Nanobody variants against YhbY

The target was the ribosome assembly RNA-binding protein YhbY.

Target sequence: MSSLSPKEKRRLADSVQQEAPHVHVGKRGLCSEVLDEIDRQLEAREVIKVRILKSALQVENCDRKTLAKKLAEAVGAEILDIRGLTAVLYRKRRLYKR

Starting nanobody, numbered sequentially along the chain: QVQLVESGGGLVQAGDSLRLSCAASGRTDSLYRMGWFRQAPGKERERVASIIVAVDVTDYADSVKGRFTISRDNAKRTLYLQMNTLKPEDTAVYYCAARTFGQDYYWGQGTQVTVSS

Co-folded model of the target and the binder:
Amino acid sequence: MSSLSPKEKRRLADSVQQEAPHVHVGKRGLCSEVLDEIDRQLEAREVIKVRILKSALQVENCDRKTLAKKLAEAVGAEILDIRGLTAVLYRKRRLYKR
Amino acid sequence: QVQLVESGGGLVQAGDSLRLSCAASGRTDSLYRMGWFRQAPGKERERVASIIVAVDVTDYADSVKGRFTISRDNAKRTLYLQMNTLKPEDTAVYYCAARTFGQDYYWGQGTQVTVSS
Repeated sequence: MSSLSPKEKRRLADSVQQEAPHVHVGKRGLCSEVLDEIDRQLEAREVIKVRILKSALQVENCDRKTLAKKLAEAVGAEILDIRGLTAVLYRKRRLYKR
Repeated sequence: QVQLVESGGGLVQAGDSLRLSCAASGRTDSLYRMGWFRQAPGKERERVASIIVAVDVTDYADSVKGRFTISRDNAKRTLYLQMNTLKPEDTAVYYCAARTFGQDYYWGQGTQVTVSS
């Protein structure tokens, strides 16, 4: 459940628009290695850009929006934007980690 | 905080089956991954199987593929390891582990599995 307003979501999505993708999802699909990397990047950055390669869609036998939703669900993230084969994910860091 | 308690270990014969359970309690809403690890005397702790909680994506060590199955009962907050066709080399202390989003780890106390020839 997001605490972000629509304006804040747009600002966060825009903040990474010009960056290279932080994670690529390829022929290994929705595997634990790629999910671990997405988890690590979200904890480091809170907002990340994920590139979904066509091979990932083929392996998972689904469209890009469906795969983006599965990725976000798996790592407890919110989708801020989906454009083409790119999804922007958001997860706020937890305050009580120690 | 998350507490993990294993059960179901014991002494069995080669070829037998055994089912391990791990009860999770506390702040389990932040769990990303759960899994089973094992450690035999004189060896390093190794991953046996794990599962990504929200989507049930599983992975297994090569040595147990086809013989072991990880699963969970979300309502009971319980993780299982079904171990079929047990071999003497599966003898170890088996640990339940959980990892939160953001990479905090929690471990159970372990349960002994001994497989005799």

All structures and binding outcomes here were computed, not measured.

The first mutant carried Y32N in the nanobody's CDR1. Its predicted outcome against the parent (the best design so far) was a loss. Y32 had packed against target L35 and D39 and hydrogen-bonded to D36 and the helix backbone. Asparagine kept no steady contact, probably being too small to fill that space. The pose shifted, and a new salt bridge from binder R47 to target E33 did not compensate.

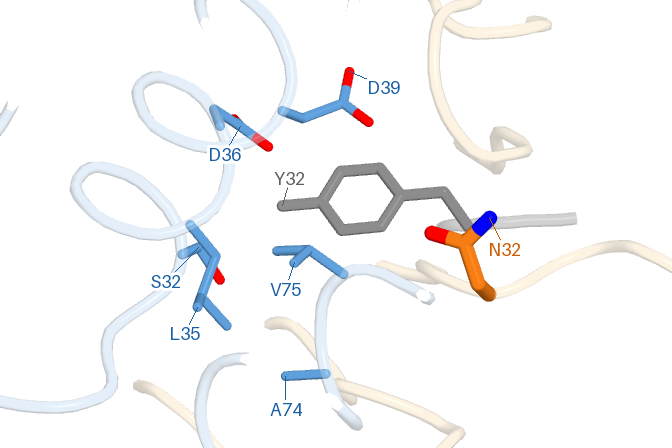
Y32N near target L35, D36 and D39, with the old side chain gray, the new one orange and target residues blue. Dashes in these pictures mark polar contacts in a single prediction; a bond that most other predictions lack is treated as absent in the text.

Next came Y32N/A54L/F101R, flagged as probably far looser than the parent. No reliable pose emerged. Besides losing Y32, it altered A54 in CDR2, which had rested on target E73 and A74, and F101 in CDR3, which had packed against target V75, G76 and R91. The swaps' separate shares were unknown.

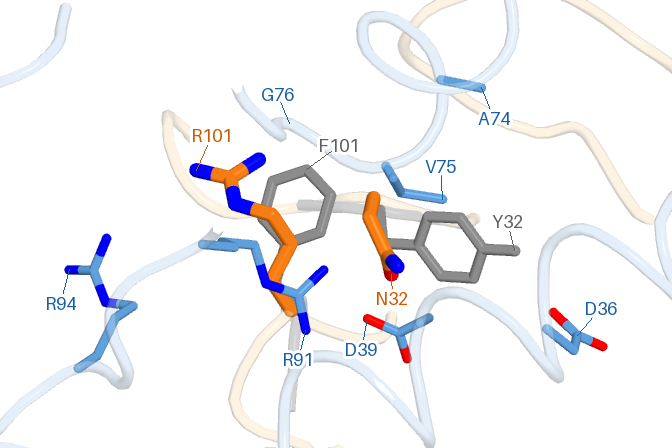
Y32N and F101R overlaid on the parent's pose, near target D39, V75 and R91.

The thing to know about D29Y/Y32R/F101V was that it was predicted to weaken the interaction greatly. The model could not place it with confidence. Binder D29 had made no steady contact, so removing two interface aromatics seemed the likelier cause.

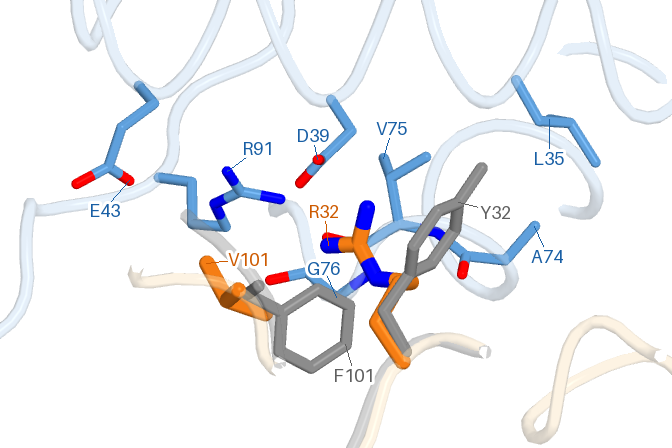
Y32R and F101V overlaid on the parent's pose, near target L35, D39 and V75.

R27I/R33N/F101M on the target was a large predicted impairment, with no dependable pose. In CDR1, R27 had sat near a like charge, target R94, while R33 had formed a salt bridge with target D36. Losing that bridge or the F101 ring may have outweighed any relief of repulsion.

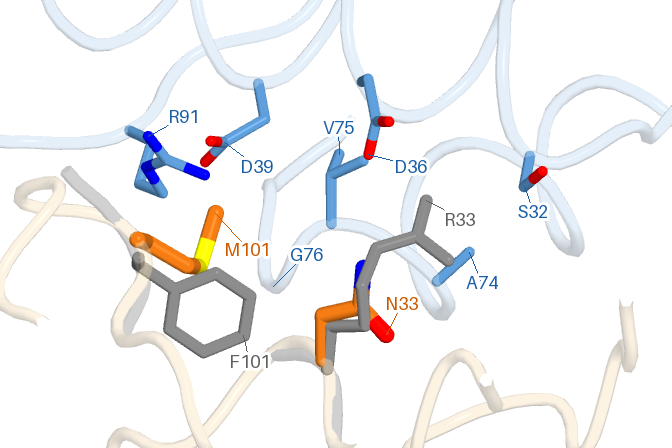
F101M and R33N overlaid on the parent's pose, near target D36, V75 and R91.

Under Y32F/R33H/G102R, predicted affinity moved sharply downward. The pose was uncertain. The swaps removed the Y32 hydroxyl and the R33 charge, both directed at target D36, and added bulk where CDR3's G102 had only grazed target D39, E43 and R91. None could be singled out.

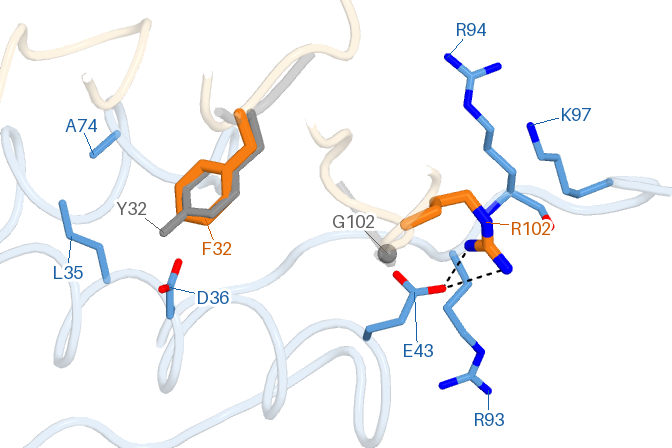
Y32F and G102R near target L35, D36, E43 and R94.

For R99Y in CDR3, the computed binding outcome was a loss. Arginine had formed salt bridges with both D36 and D39 of the target, whereas tyrosine managed only a hydrogen bond to D39. A neutral hydroxyl was apparently a poor substitute for a positive charge between two carboxylates.

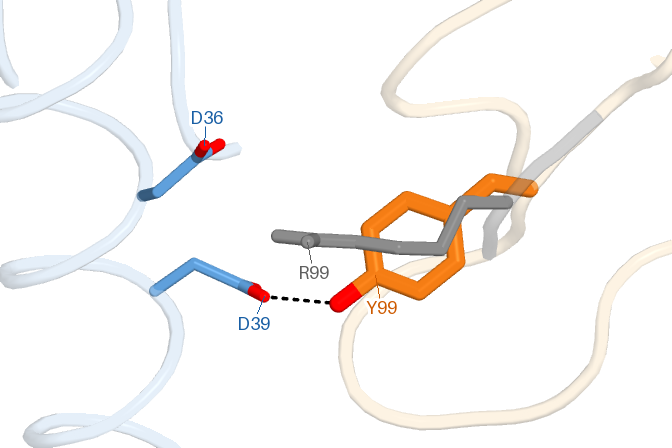
R99Y beside target D36 and D39.

R27K was flagged as probably indistinguishable from the parent in binding. Lysine made no steady contact, where arginine had lain close to target R94. Ending that like-charge encounter brought no evident benefit, and the parent stayed.

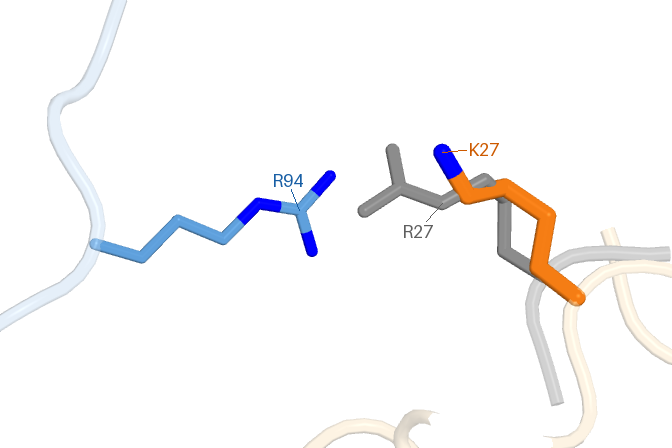
R27K beside target R94.

T100L, in CDR3, was predicted to strengthen the interaction. Threonine had made no steady contact, but leucine packed against target Y96, and binder I52 also gained contact with target A74. The longer, nonpolar side chain plausibly reached an aromatic surface that had gone unused. This mutant became the parent.

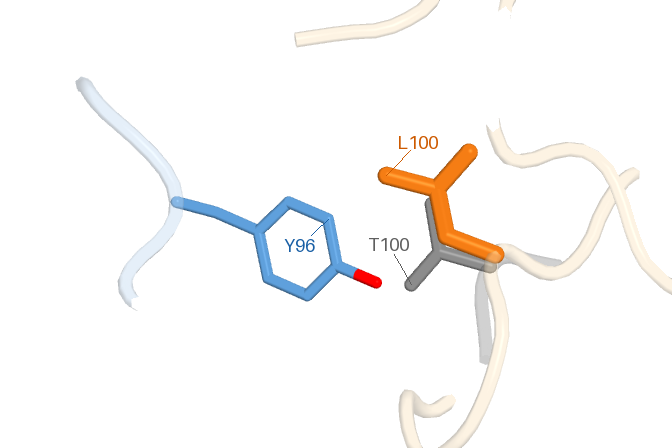
T100L beside target Y96.

Y32R on the target was a severe predicted impairment. No trustworthy pose replaced the one in which tyrosine had lain against target L35 and D39. Despite the acidic residues nearby, the site seemed to need a ring more than a flexible, charged chain.

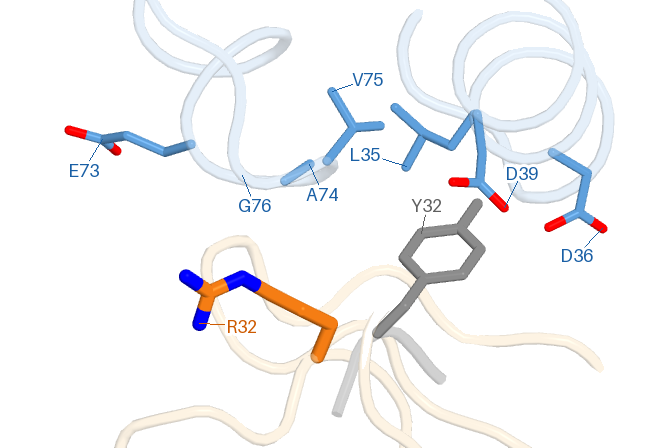
Y32R near target L35, D36 and D39.

Under V55M/V57L/G102E, expected affinity fell steeply, and the complex could not be modelled reliably. In CDR2, V55 had touched target E73 and A74, and V57 target L30 and L35. The parent's G102 backbone had hydrogen-bonded to target D39. Crowding by larger side chains or a new negative charge near D39 could each have contributed.

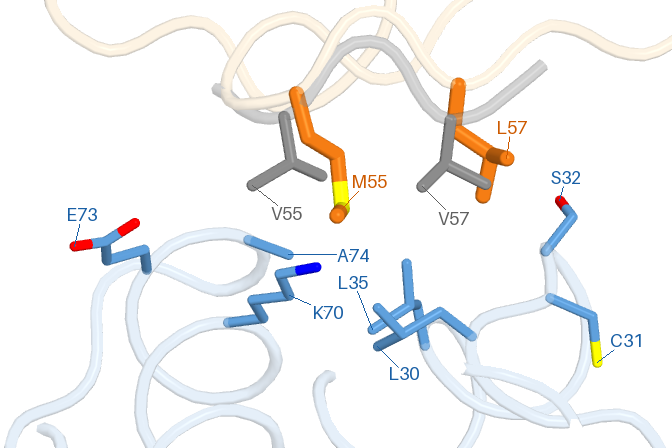
V55M and V57L near target L30, L35, E73 and A74.

For Y32F/F101Y/D104G, the predicted outcome against the parent was a wash. Phenylalanine at 32 lost the hydrogen bonds but packed against target L35, D36 and D39. Tyrosine at 101 kept the packing on target V75, G76 and R91 and the backbone hydrogen bond to Y96. Binder position 104 had no steady contact either way. The rings seemed to matter more than their hydroxyls. These swaps were not kept.

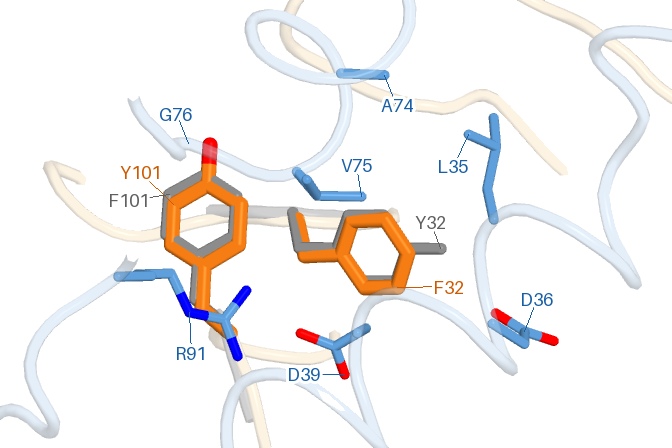
F101Y and Y32F near target L35, D39, V75 and R91.

G102R alone was flagged as probably much looser than the parent. Arginine formed a salt bridge with target E43, hydrogen-bonded to the R94 backbone and packed against Y96. However, the backbone bond to target D39 disappeared, as did binder I52's contact with target A74. Glycine may have allowed a close fit of the loop that these new contacts could not replace.

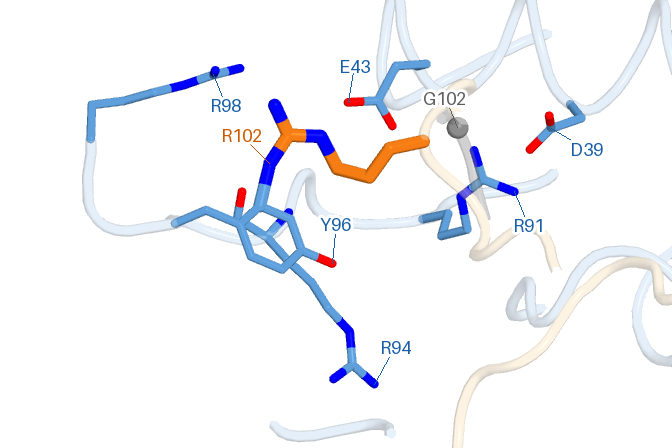
G102R near target D39, E43, R94 and Y96.

The thing to know about Y32F/F101Y/Y105W was that it strengthened the modelled interaction. Binder F32 packed against target L35, D36 and D39 and now reached V75, while Y101 retained its predecessor's contacts. Binder I52 picked up target S32 as binder R33 lost a hydrogen bond to it. CDR3 position 105 made no steady contact before or after, so the contacts did not clearly explain why this combination outdid the one with D104G. All three swaps were carried forward.

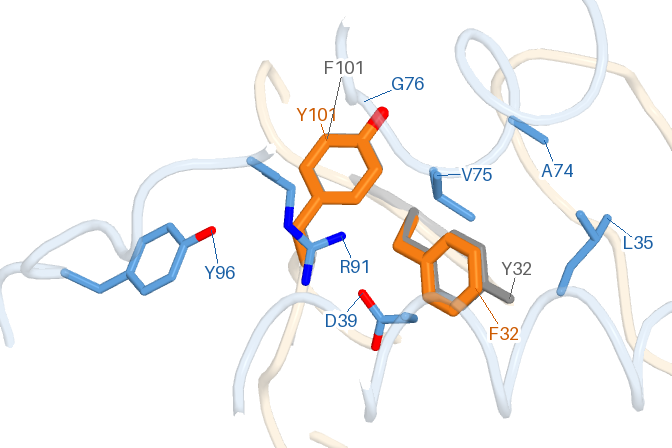
F101Y and Y32F near target L35, D39, V75 and Y96.

F32R on the target was a large computed impairment. Arginine made salt bridges with target D36 and D39 but gave up the packing on L35 and V75. Binder R99 lost its own bridge to D39, and binder I52 and D59 lost packing on target S32. The new arginine seemed to compete for an acid already paired, while abandoning the hydrophobic patch.

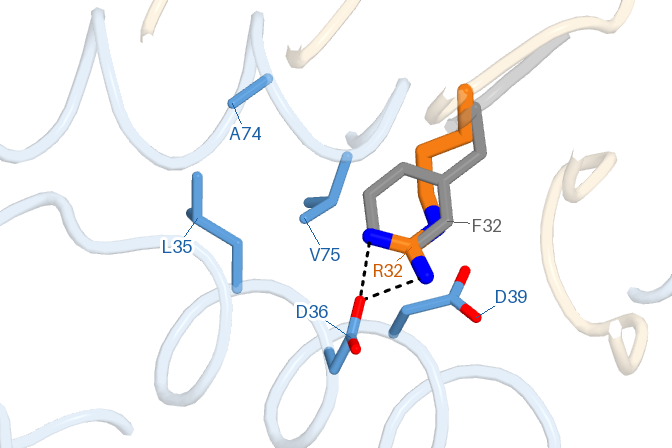
F32R near target L35, D36, D39 and V75.

Under A54V/Y101Q/G102W, predicted affinity dropped a long way, with no credible pose. The mutant enlarged A54 against target E73, removed the ring lying on target V75, G76 and R91, and replaced the glycine bonded to target D39. That glycine had already proved sensitive, but the three effects could not be separated.

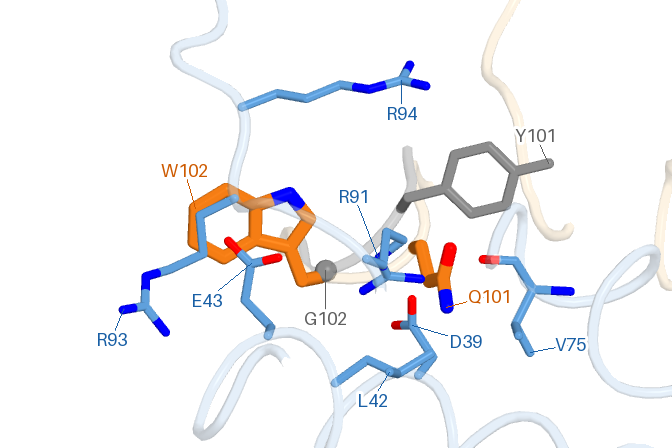
Y101Q and G102W overlaid on the parent's pose, near target D39, E43, V75 and R91.

The binding outcome computed for R27P was a wash. In this parent, R27 had packed against target Y96 while still lying near R94; proline held neither contact. The lost packing and relieved repulsion may have cancelled, or both may have been minor. The parent was retained.

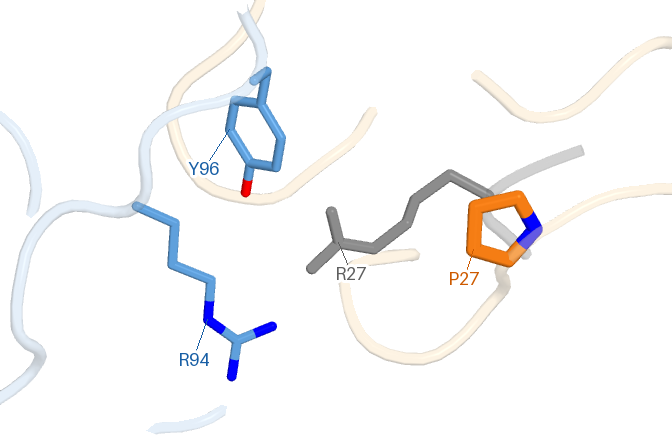
R27P near target R94 and Y96.

L100G was flagged as probably looser than the parent. Glycine lost leucine's packing on target Y96, and binder R27 and Q103 let go of that residue too. Binder R33 replaced I52 as a contact to target S32. Together with the threonine result, this suggested that a sizeable hydrophobic side chain here helped organize the contacts around Y96.

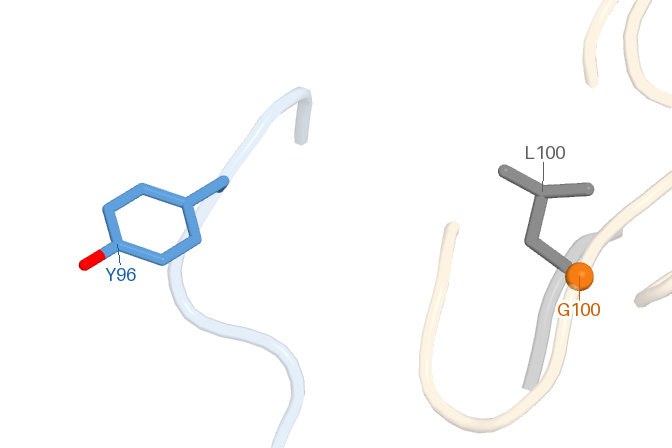
L100G beside target Y96.

R27N/R99Y/Y101F was predicted to weaken the interaction substantially. Binder N27 made no steady contact, and Y99 merely brushed target D39, leaving both salt bridges gone. F101 kept its packing but lost the backbone bond to target Y96, which binder L100 also released. R99Y was a likely contributor, having scored as a loss alone, though its share here was not isolated.

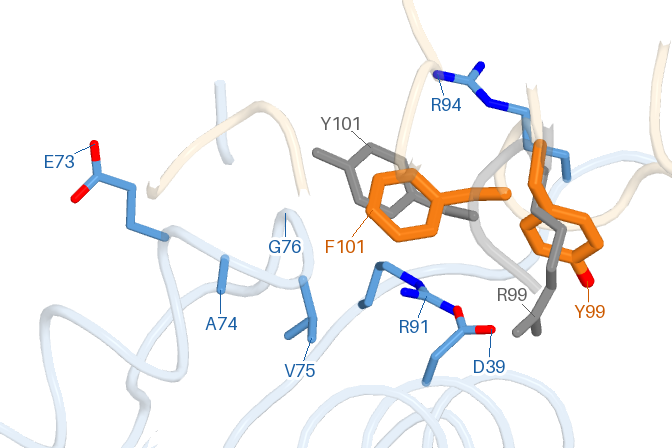
Y101F and R99Y near target D39, V75, G76 and R91.

D59T, in CDR2, was a predicted impairment on the target. Aspartate had hydrogen-bonded to and packed against target S32, which threonine hardly reached. Binder R33 gained a bond to that serine, but binder I52 lost contact with it, and V57 left target L30 and C31. The carboxylate probably helped hold this edge of CDR2 in place.

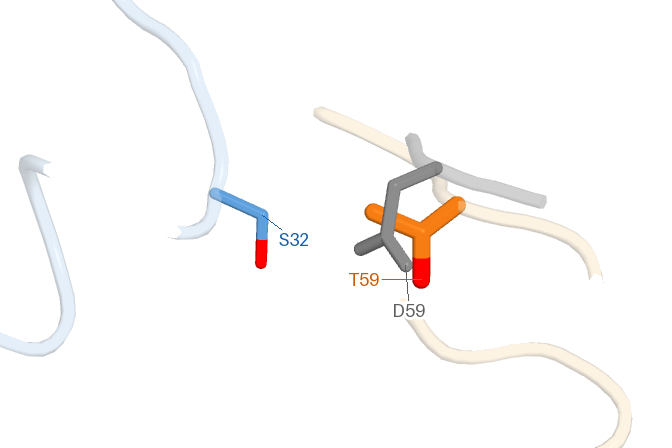
D59T beside target S32.

The best design overall was Y32F/T100L/F101Y/Y105W. It was predicted to bind far better than the starting nanobody, with a confidently modelled interface.

Final sequence: QVQLVESGGGLVQAGDSLRLSCAASGRTDSLFRMGWFRQAPGKERERVASIIVAVDVTDYADSVKGRFTISRDNAKRTLYLQMNTLKPEDTAVYYCAARLYGQDWYWGQGTQVTVSS

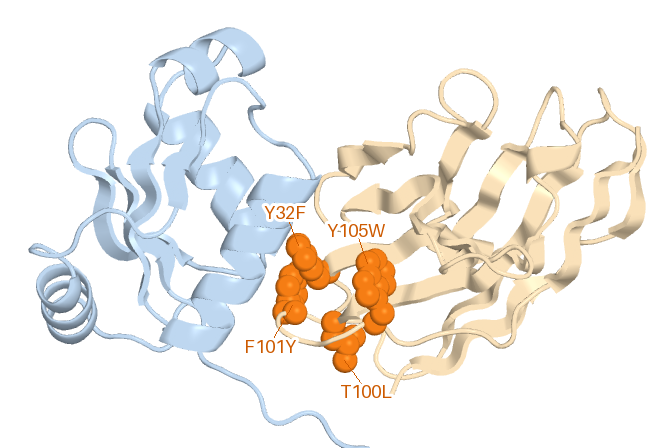
The final complex, with the target pale blue, the binder pale orange and side chains differing from the start as orange spheres.

The predictions favored an aromatic ring at binder position 32, against target L35 and the neighbouring helix surface, and another at 101, against target V75, G76 and R91. Phenylalanine or tyrosine served at both, although 101 was never changed alone. They favored leucine at 100 to cover target Y96, arginine at 99 to pair with target D36 and D39, glycine at 102 with its backbone bonded to D39, and aspartate at 59 facing target S32. Binder R33, bridging to target D36, and the compact nonpolar CDR2 residues I52, A54, V55 and V57 also lined the interface, but were not tested individually. Position 27 was tolerant, and W105 came along without a clear contact role.

The predictions disfavored asparagine or arginine at 32, tyrosine at 99, glycine at 100, threonine at 59 and large side chains at 102. New salt bridges did not pay when they displaced existing packing or backbone hydrogen bonds.